Our target is a DUF2794 domain-containing protein. The site we are looking at is where a helix lies beside a set of strands, and the binder is a nanobody of 124 residues.

Here is the target: MNLTLVQTGVAQSSPTPLPVVPFDRMELTLILSVYGRKVGQGEWRDYAMDFLRERALFSIYARVSERPLYVVEKAPKLRNKQGQYSVINQQGRILKRGHDLRQVLRVLDPDLAVVE

And here is the starting nanobody: QVQLVESGGGLVQAGGSLRLSCAASGRTSSLLLGGWFRRAPGKEREFVATIIWFADSTFYTDSVKGRFTISRDHAKNTVSLQMNSLRPEDTAVYYCAAQDFSKRGQRLSEPDYWGQGTRVTVSA

The complexes are all modelled, so every binding outcome is a prediction rather than a measurement. We will rank a series of mutants, each against the best design so far, which I'll call the parent. Numbering runs sequentially along each chain, without an antibody scheme.

We begin in CDR3 with leucine 108 to phenylalanine. The starting nanobody has no reliable placement on the target, so we cannot say what the leucine touches. Carrying this mutation, the binder is predicted to bind far better, and it becomes the parent. Phe108 rests against target Tyr35 and Tyr47, while its backbone hydrogen-bonds to target Asp46 and the backbone of Tyr47. The ring probably anchors the loop by bridging helix and strand.

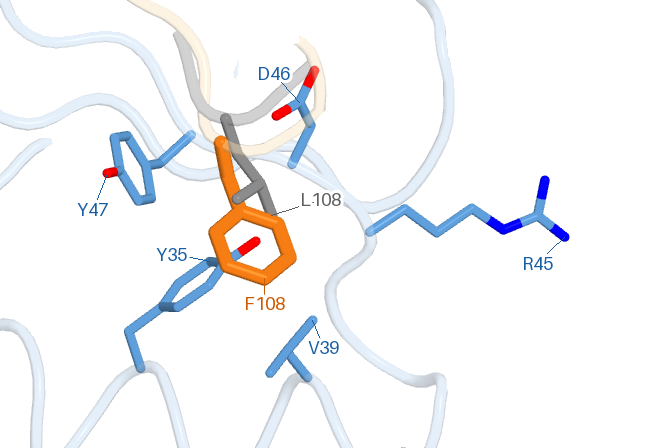
Leucine 108 (gray) to phenylalanine (orange), with target residues including Tyr35, Asp46 and Tyr47 in blue. Each close-up shows one of several predicted models, with close polar atoms joined by dashes; the text goes by what most predictions agree on, which may be fewer bonds.

In CDR2, take phenylalanine 54 to tryptophan. The phenylalanine lies against target Arg25. This mutant is predicted to preserve affinity, so the parent stays. Tryptophan keeps Arg25 and also reaches target Leu28, but apparently either ring covers this patch well enough.

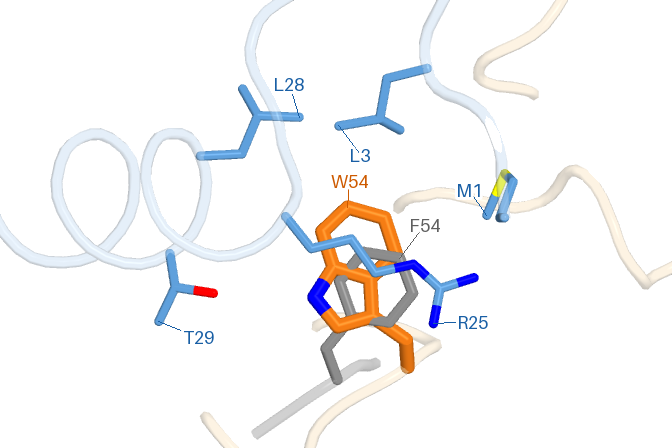
Phenylalanine 54 to tryptophan, beside target Arg25 and Leu28.

Nearby is isoleucine 52 to leucine, at a position touching target Leu32. Following this mutation, predicted binding is reduced. The leucine still meets Leu32, and some contacts form elsewhere, but binder Phe47 and Asp62 lose target Val39 and Gly40. Perhaps the different branching changes how the nanobody sits along the helix.

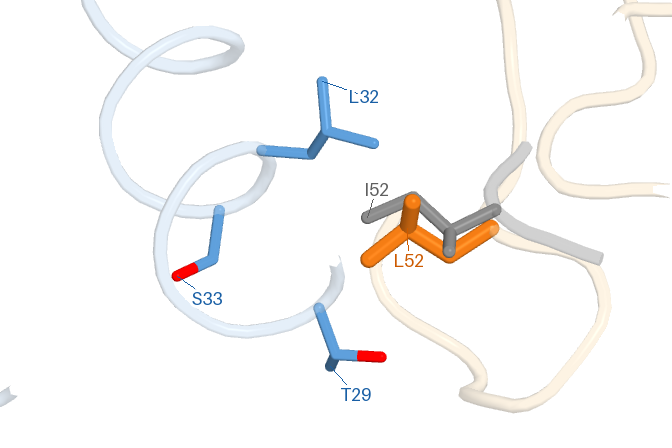
Isoleucine 52 to leucine, with target Thr29, Leu32 and Ser33.

Now to CDR1, and leucine 33 to phenylalanine. The leucine sits against target Tyr47. Once this mutation is made, binding is expected to decrease relative to the parent. The ring only grazes Tyr47, although binder Gln106 gains contact with target Met49. Leucine's shape seems to suit this space better.

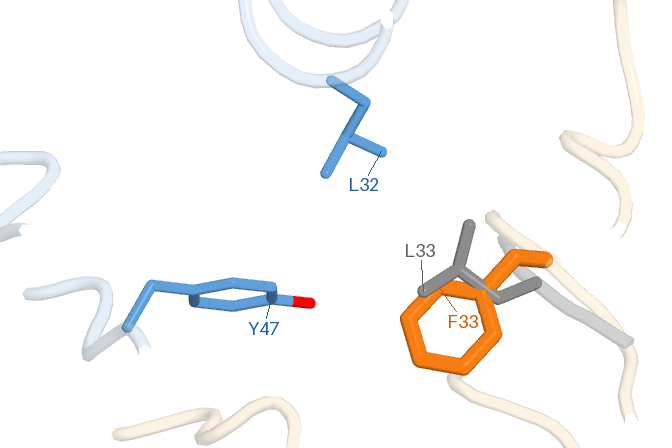
Leucine 33 to phenylalanine, near target Leu32 and Tyr47.

Back in CDR2, consider phenylalanine 59 to arginine. This ring covers Gly36 and Val39 on the target helix. According to the structural model, the mutation greatly decreases binding, and the nanobody can no longer be placed with confidence. Glycine leaves a flat patch on a helix, which a ring probably covers much better than a flexible, charged chain.

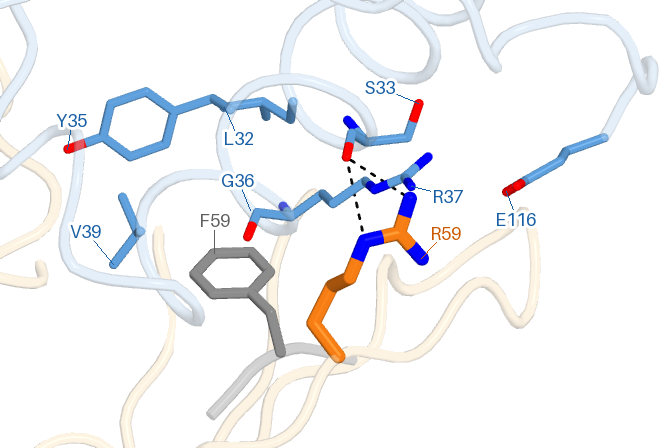
Phenylalanine 59 to arginine, with target Tyr35, Gly36, Arg37 and Val39.

What about glutamine 106 to tyrosine, in CDR3? The glutamine's backbone hydrogen-bonds to that of target Met49. Carrying tyrosine, the binder is predicted to bind worse than the parent. The backbone bond survives, and the ring adds packing against target Tyr47 and Met49, so the contacts do not explain the loss.

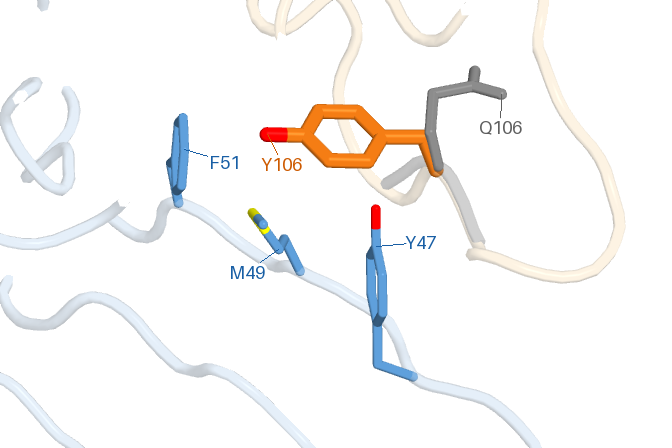
Glutamine 106 to tyrosine, alongside target Tyr47, Met49 and Phe51.

Next door we have arginine 107 to phenylalanine. The arginine forms a salt bridge with target Asp46 and touches Ala48. Following the mutation, computed binding is reduced. The phenylalanine finds no lasting partner, and binder Phe59 and Asp62 lose contacts across target residues 39 to 41. The likely cost is the charge pairing, which a neutral ring cannot supply.

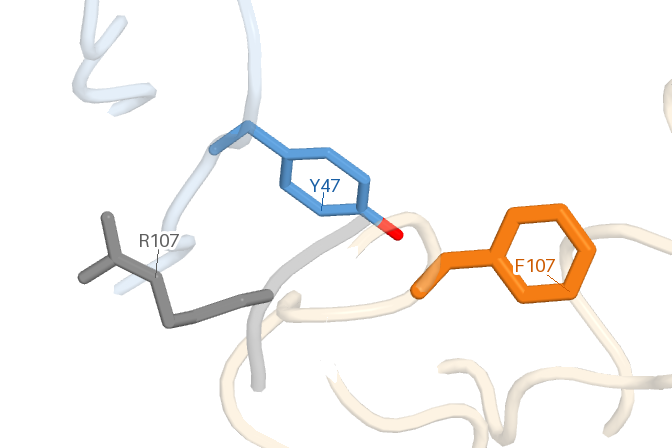
Arginine 107 to phenylalanine near target Tyr47, with the old binder laid onto the new pose.

Staying in CDR3, take phenylalanine 101 to leucine. The phenylalanine contacts target Leu28. This mutant is predicted to enhance affinity greatly, and it becomes the parent. Leu101 keeps Leu28 and adds target Phe51. The smaller side chain probably fits more easily between these hydrophobic residues, linking helix and strand.

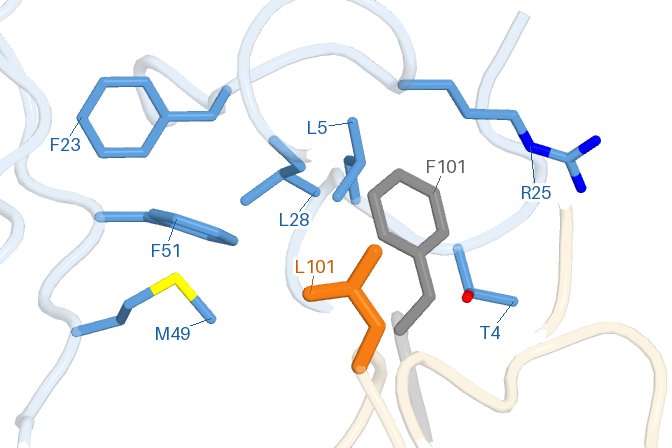
Phenylalanine 101 to leucine, among target Leu28, Met49 and Phe51.

Now three CDR3 mutations come together: glutamine 99 to isoleucine, arginine 104 to proline and phenylalanine 108 to leucine. Gln99 brushes target Tyr47, Arg104 has no regular partner, and the Phe108 ring meets target Tyr35, Val39 and Tyr47. Once these are combined, binding is expected to fall far below the parent's. No dependable pose remains. Losing the ring that helped earlier is a plausible cause, but this mutant cannot separate the three.

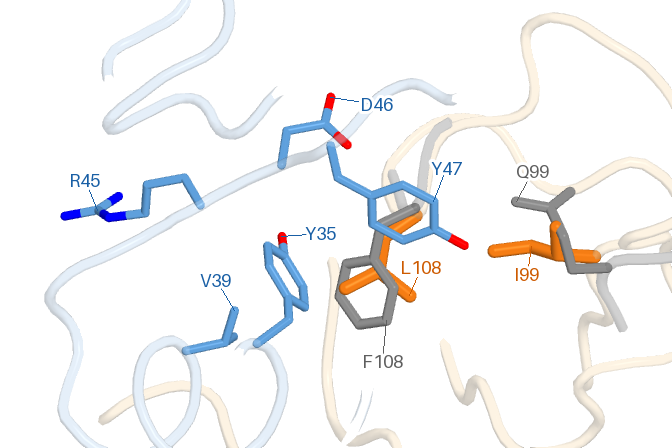
Phenylalanine 108 to leucine and glutamine 99 to isoleucine, with target Tyr35, Val39 and Tyr47.

Another combination is isoleucine 52 to aspartate, glutamine 99 to phenylalanine and arginine 107 to leucine. Ile52 touches target Leu32, Gln99 skims Tyr47, and Arg107 pairs with Asp46 while leaning on Ala48 and Tyr61. According to the model, these mutations sharply decrease binding, leaving the placement uncertain. A charge beside a hydrophobic residue, a bulkier residue 99 and a lost salt bridge could each contribute.

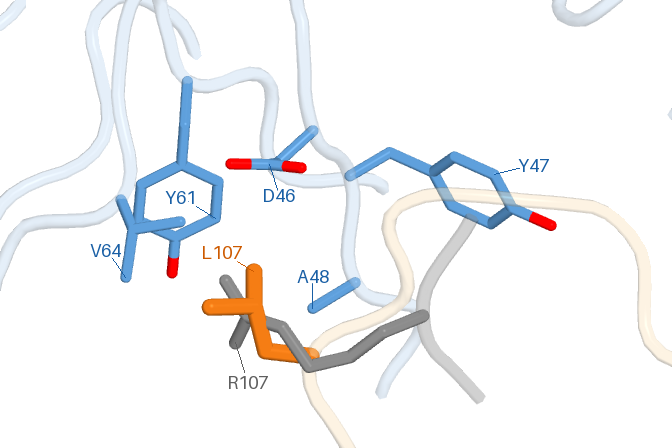
Arginine 107 to leucine, with target Asp46, Ala48 and Tyr61.

Consider glycine 105 to proline, at a CDR3 position with no persistent target contact. Carrying proline, the binder is predicted to bind much like the parent, which we keep. Proline makes no lasting contact either, though binder Arg104 now reaches target Phe51. The loop seems to tolerate a stiffer backbone here.

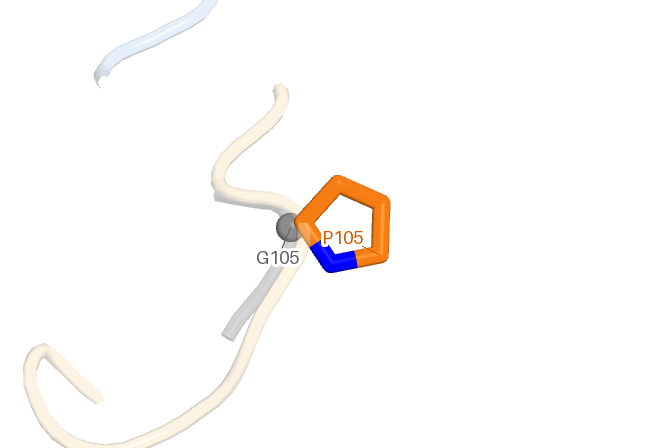
Glycine 105 to proline, with no target residue close enough to draw.

In CDR1, we have serine 30 to alanine. The serine has no steady hold on the target. This mutant is predicted to preserve affinity, and the parent stands. Alanine is similarly unengaged, while binder Phe47 picks up target Gly40. The hydroxyl appears dispensable.

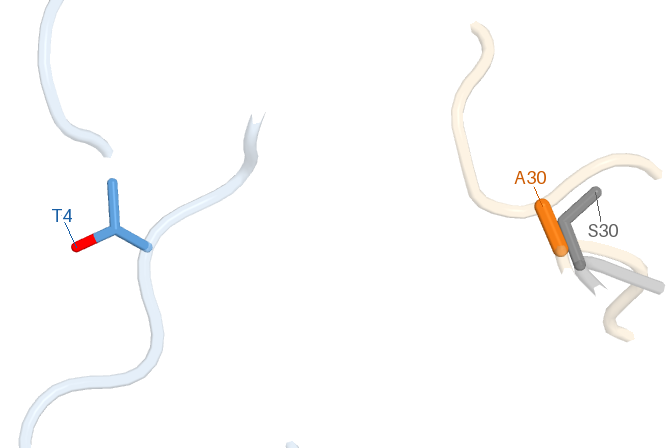
Serine 30 to alanine, near target Thr4.

At that same unengaged position comes serine 30 to threonine. Following this mutation, predicted binding is essentially unaltered, so serine stays. Threonine also finds no stable partner, which suggests that this position matters little to the interface.

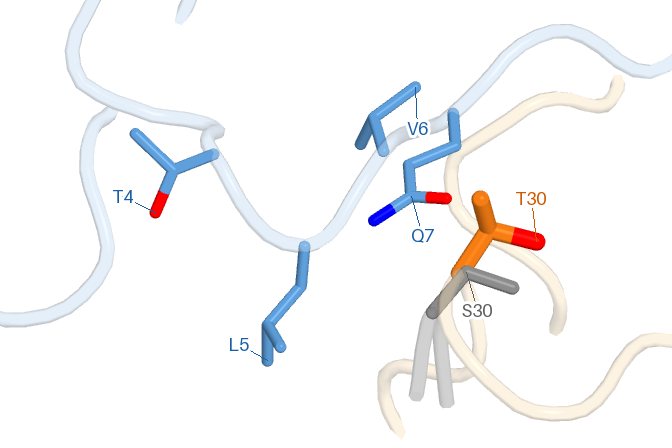
Serine 30 to threonine, with target Thr4 through Gln7.

Now take leucine 33 to lysine, replacing the CDR1 side chain that lies against target Tyr47. Once lysine is in place, binding is expected to drop steeply relative to the parent. The model settles on no convincing pose. Burying a charge is probably costly, and since phenylalanine also fared worse, both shape and hydrophobicity seem to count here.

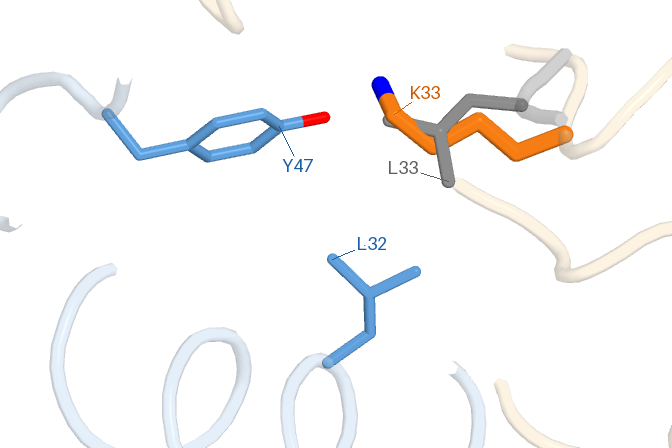
Leucine 33 to lysine, beside target Leu32 and Tyr47.

We return to CDR2 for phenylalanine 54 to glutamine. In the current parent, the ring touches target Arg25 and Leu28. According to the structural model, the mutation decreases binding by a wide margin. The pose shifts and Gln54 meets target Met1 instead. Binder Leu101 loses target Leu28, and binder Asp62 loses target Gly40 and Gln41. Since tryptophan was tolerated, this position probably needs a broad, largely nonpolar face.

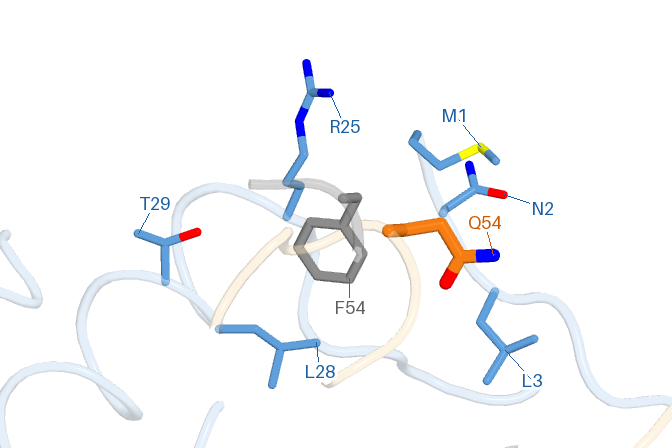
Phenylalanine 54 to glutamine, with target Met1, Arg25 and Leu28.

Here is a mutant spanning all three CDRs: glycine 34 to valine, threonine 58 to alanine and glutamine 99 to isoleucine. Gly34 and Thr58 make no sustained target contact, and Gln99 only grazes target Tyr47. Carrying these mutations, the binder is predicted to bind better, and it becomes the parent. The new residues touch the target no more than the old ones. Elsewhere, binder Phe59 gains target Tyr35 and binder Arg107 adds packing against target Asp46, while binder Asp62 lets go of target Gly40 and Gln41. Altered packing within the nanobody may reposition its loops, but we cannot credit any single mutation.

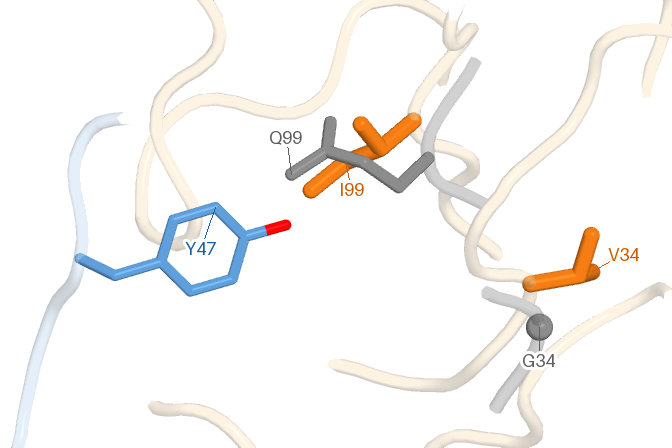
Glutamine 99 to isoleucine and glycine 34 to valine, with target Tyr47.

Within CDR3, consider arginine 104 to tyrosine, glycine 105 to valine and phenylalanine 108 to lysine. Arg104 lightly touches target Gln7 and Val20, Gly105 brushes Met49 and Asp50, and Phe108 lies against Tyr35, Asp46 and Tyr47. This mutant is predicted to lower affinity severely. Tyr104 meets target Val10, Val105 has no steady partner, and Lys108 retains only target Tyr47, including the backbone bond. Despite some new contacts elsewhere, binder Leu33 loses target Tyr47, and binder Phe59 loses target Tyr35 and Val39. The missing ring is again a suspect, though the other mutations may share the blame.

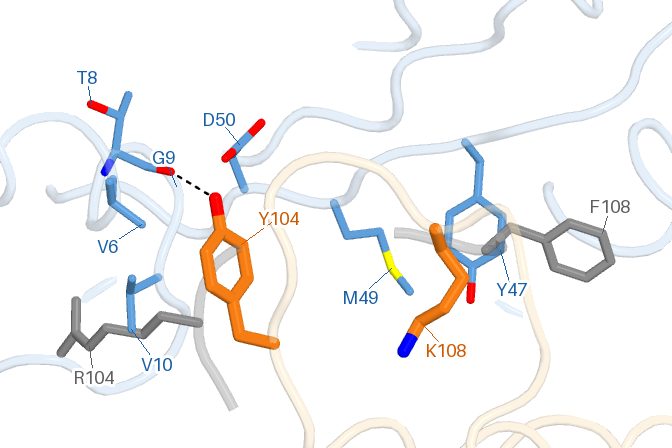
Arginine 104 to tyrosine and phenylalanine 108 to lysine, with target Val10, Tyr47 and Met49.

So the best-ranked design carries leucine 108 to phenylalanine, phenylalanine 101 to leucine, and the trio of glycine 34 to valine, threonine 58 to alanine and glutamine 99 to isoleucine. It is predicted to bind far better than the start, with a confidently modelled interface.

Here is its sequence: QVQLVESGGGLVQAGGSLRLSCAASGRTSSLLLVGWFRRAPGKEREFVATIIWFADSAFYTDSVKGRFTISRDHAKNTVSLQMNSLRPEDTAVYYCAAIDLSKRGQRFSEPDYWGQGTRVTVSA

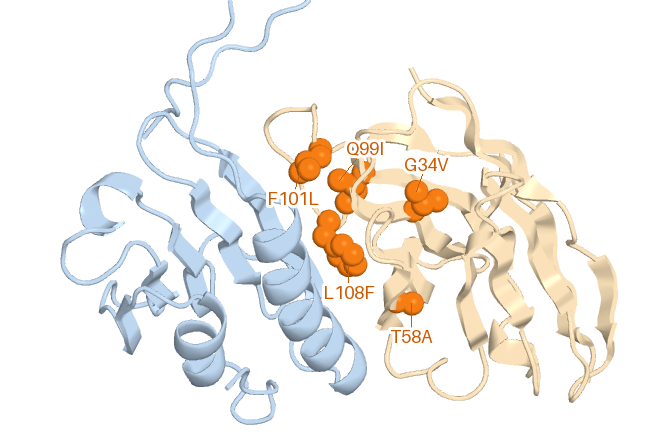
The whole final complex, with the target pale blue, the binder pale orange and the side chains that differ from the start as orange spheres.

What, then, does this target want? Along its helix, the predictions favor hydrophobic cover: an aromatic ring at binder position 54 over target Arg25 and Leu28, isoleucine at 52 against target Leu32, and phenylalanine at 59 over target Tyr35, Gly36 and Val39. The binder's own Leu32 and Phe47 extend that cover, though neither was varied.

Between helix and strand, they favor side chains matched in size: binder Phe108 across target Tyr35 and Tyr47, but leucine over phenylalanine at binder positions 101 and 33. Along the strand, they favor CDR3 backbone bonds from residues 106, 108 and 109 to target Met49, Tyr47 and Asp46, with binder Arg107 supplying the salt bridge to Asp46. Binder Val34, Ala58 and Ile99 help as a group, while positions 30 and 105 tolerate the mutations tried.

The predictions argue against putting charged or polar side chains at the hydrophobic positions, giving up the salt bridge, or adding an aromatic ring simply because it offers more contact.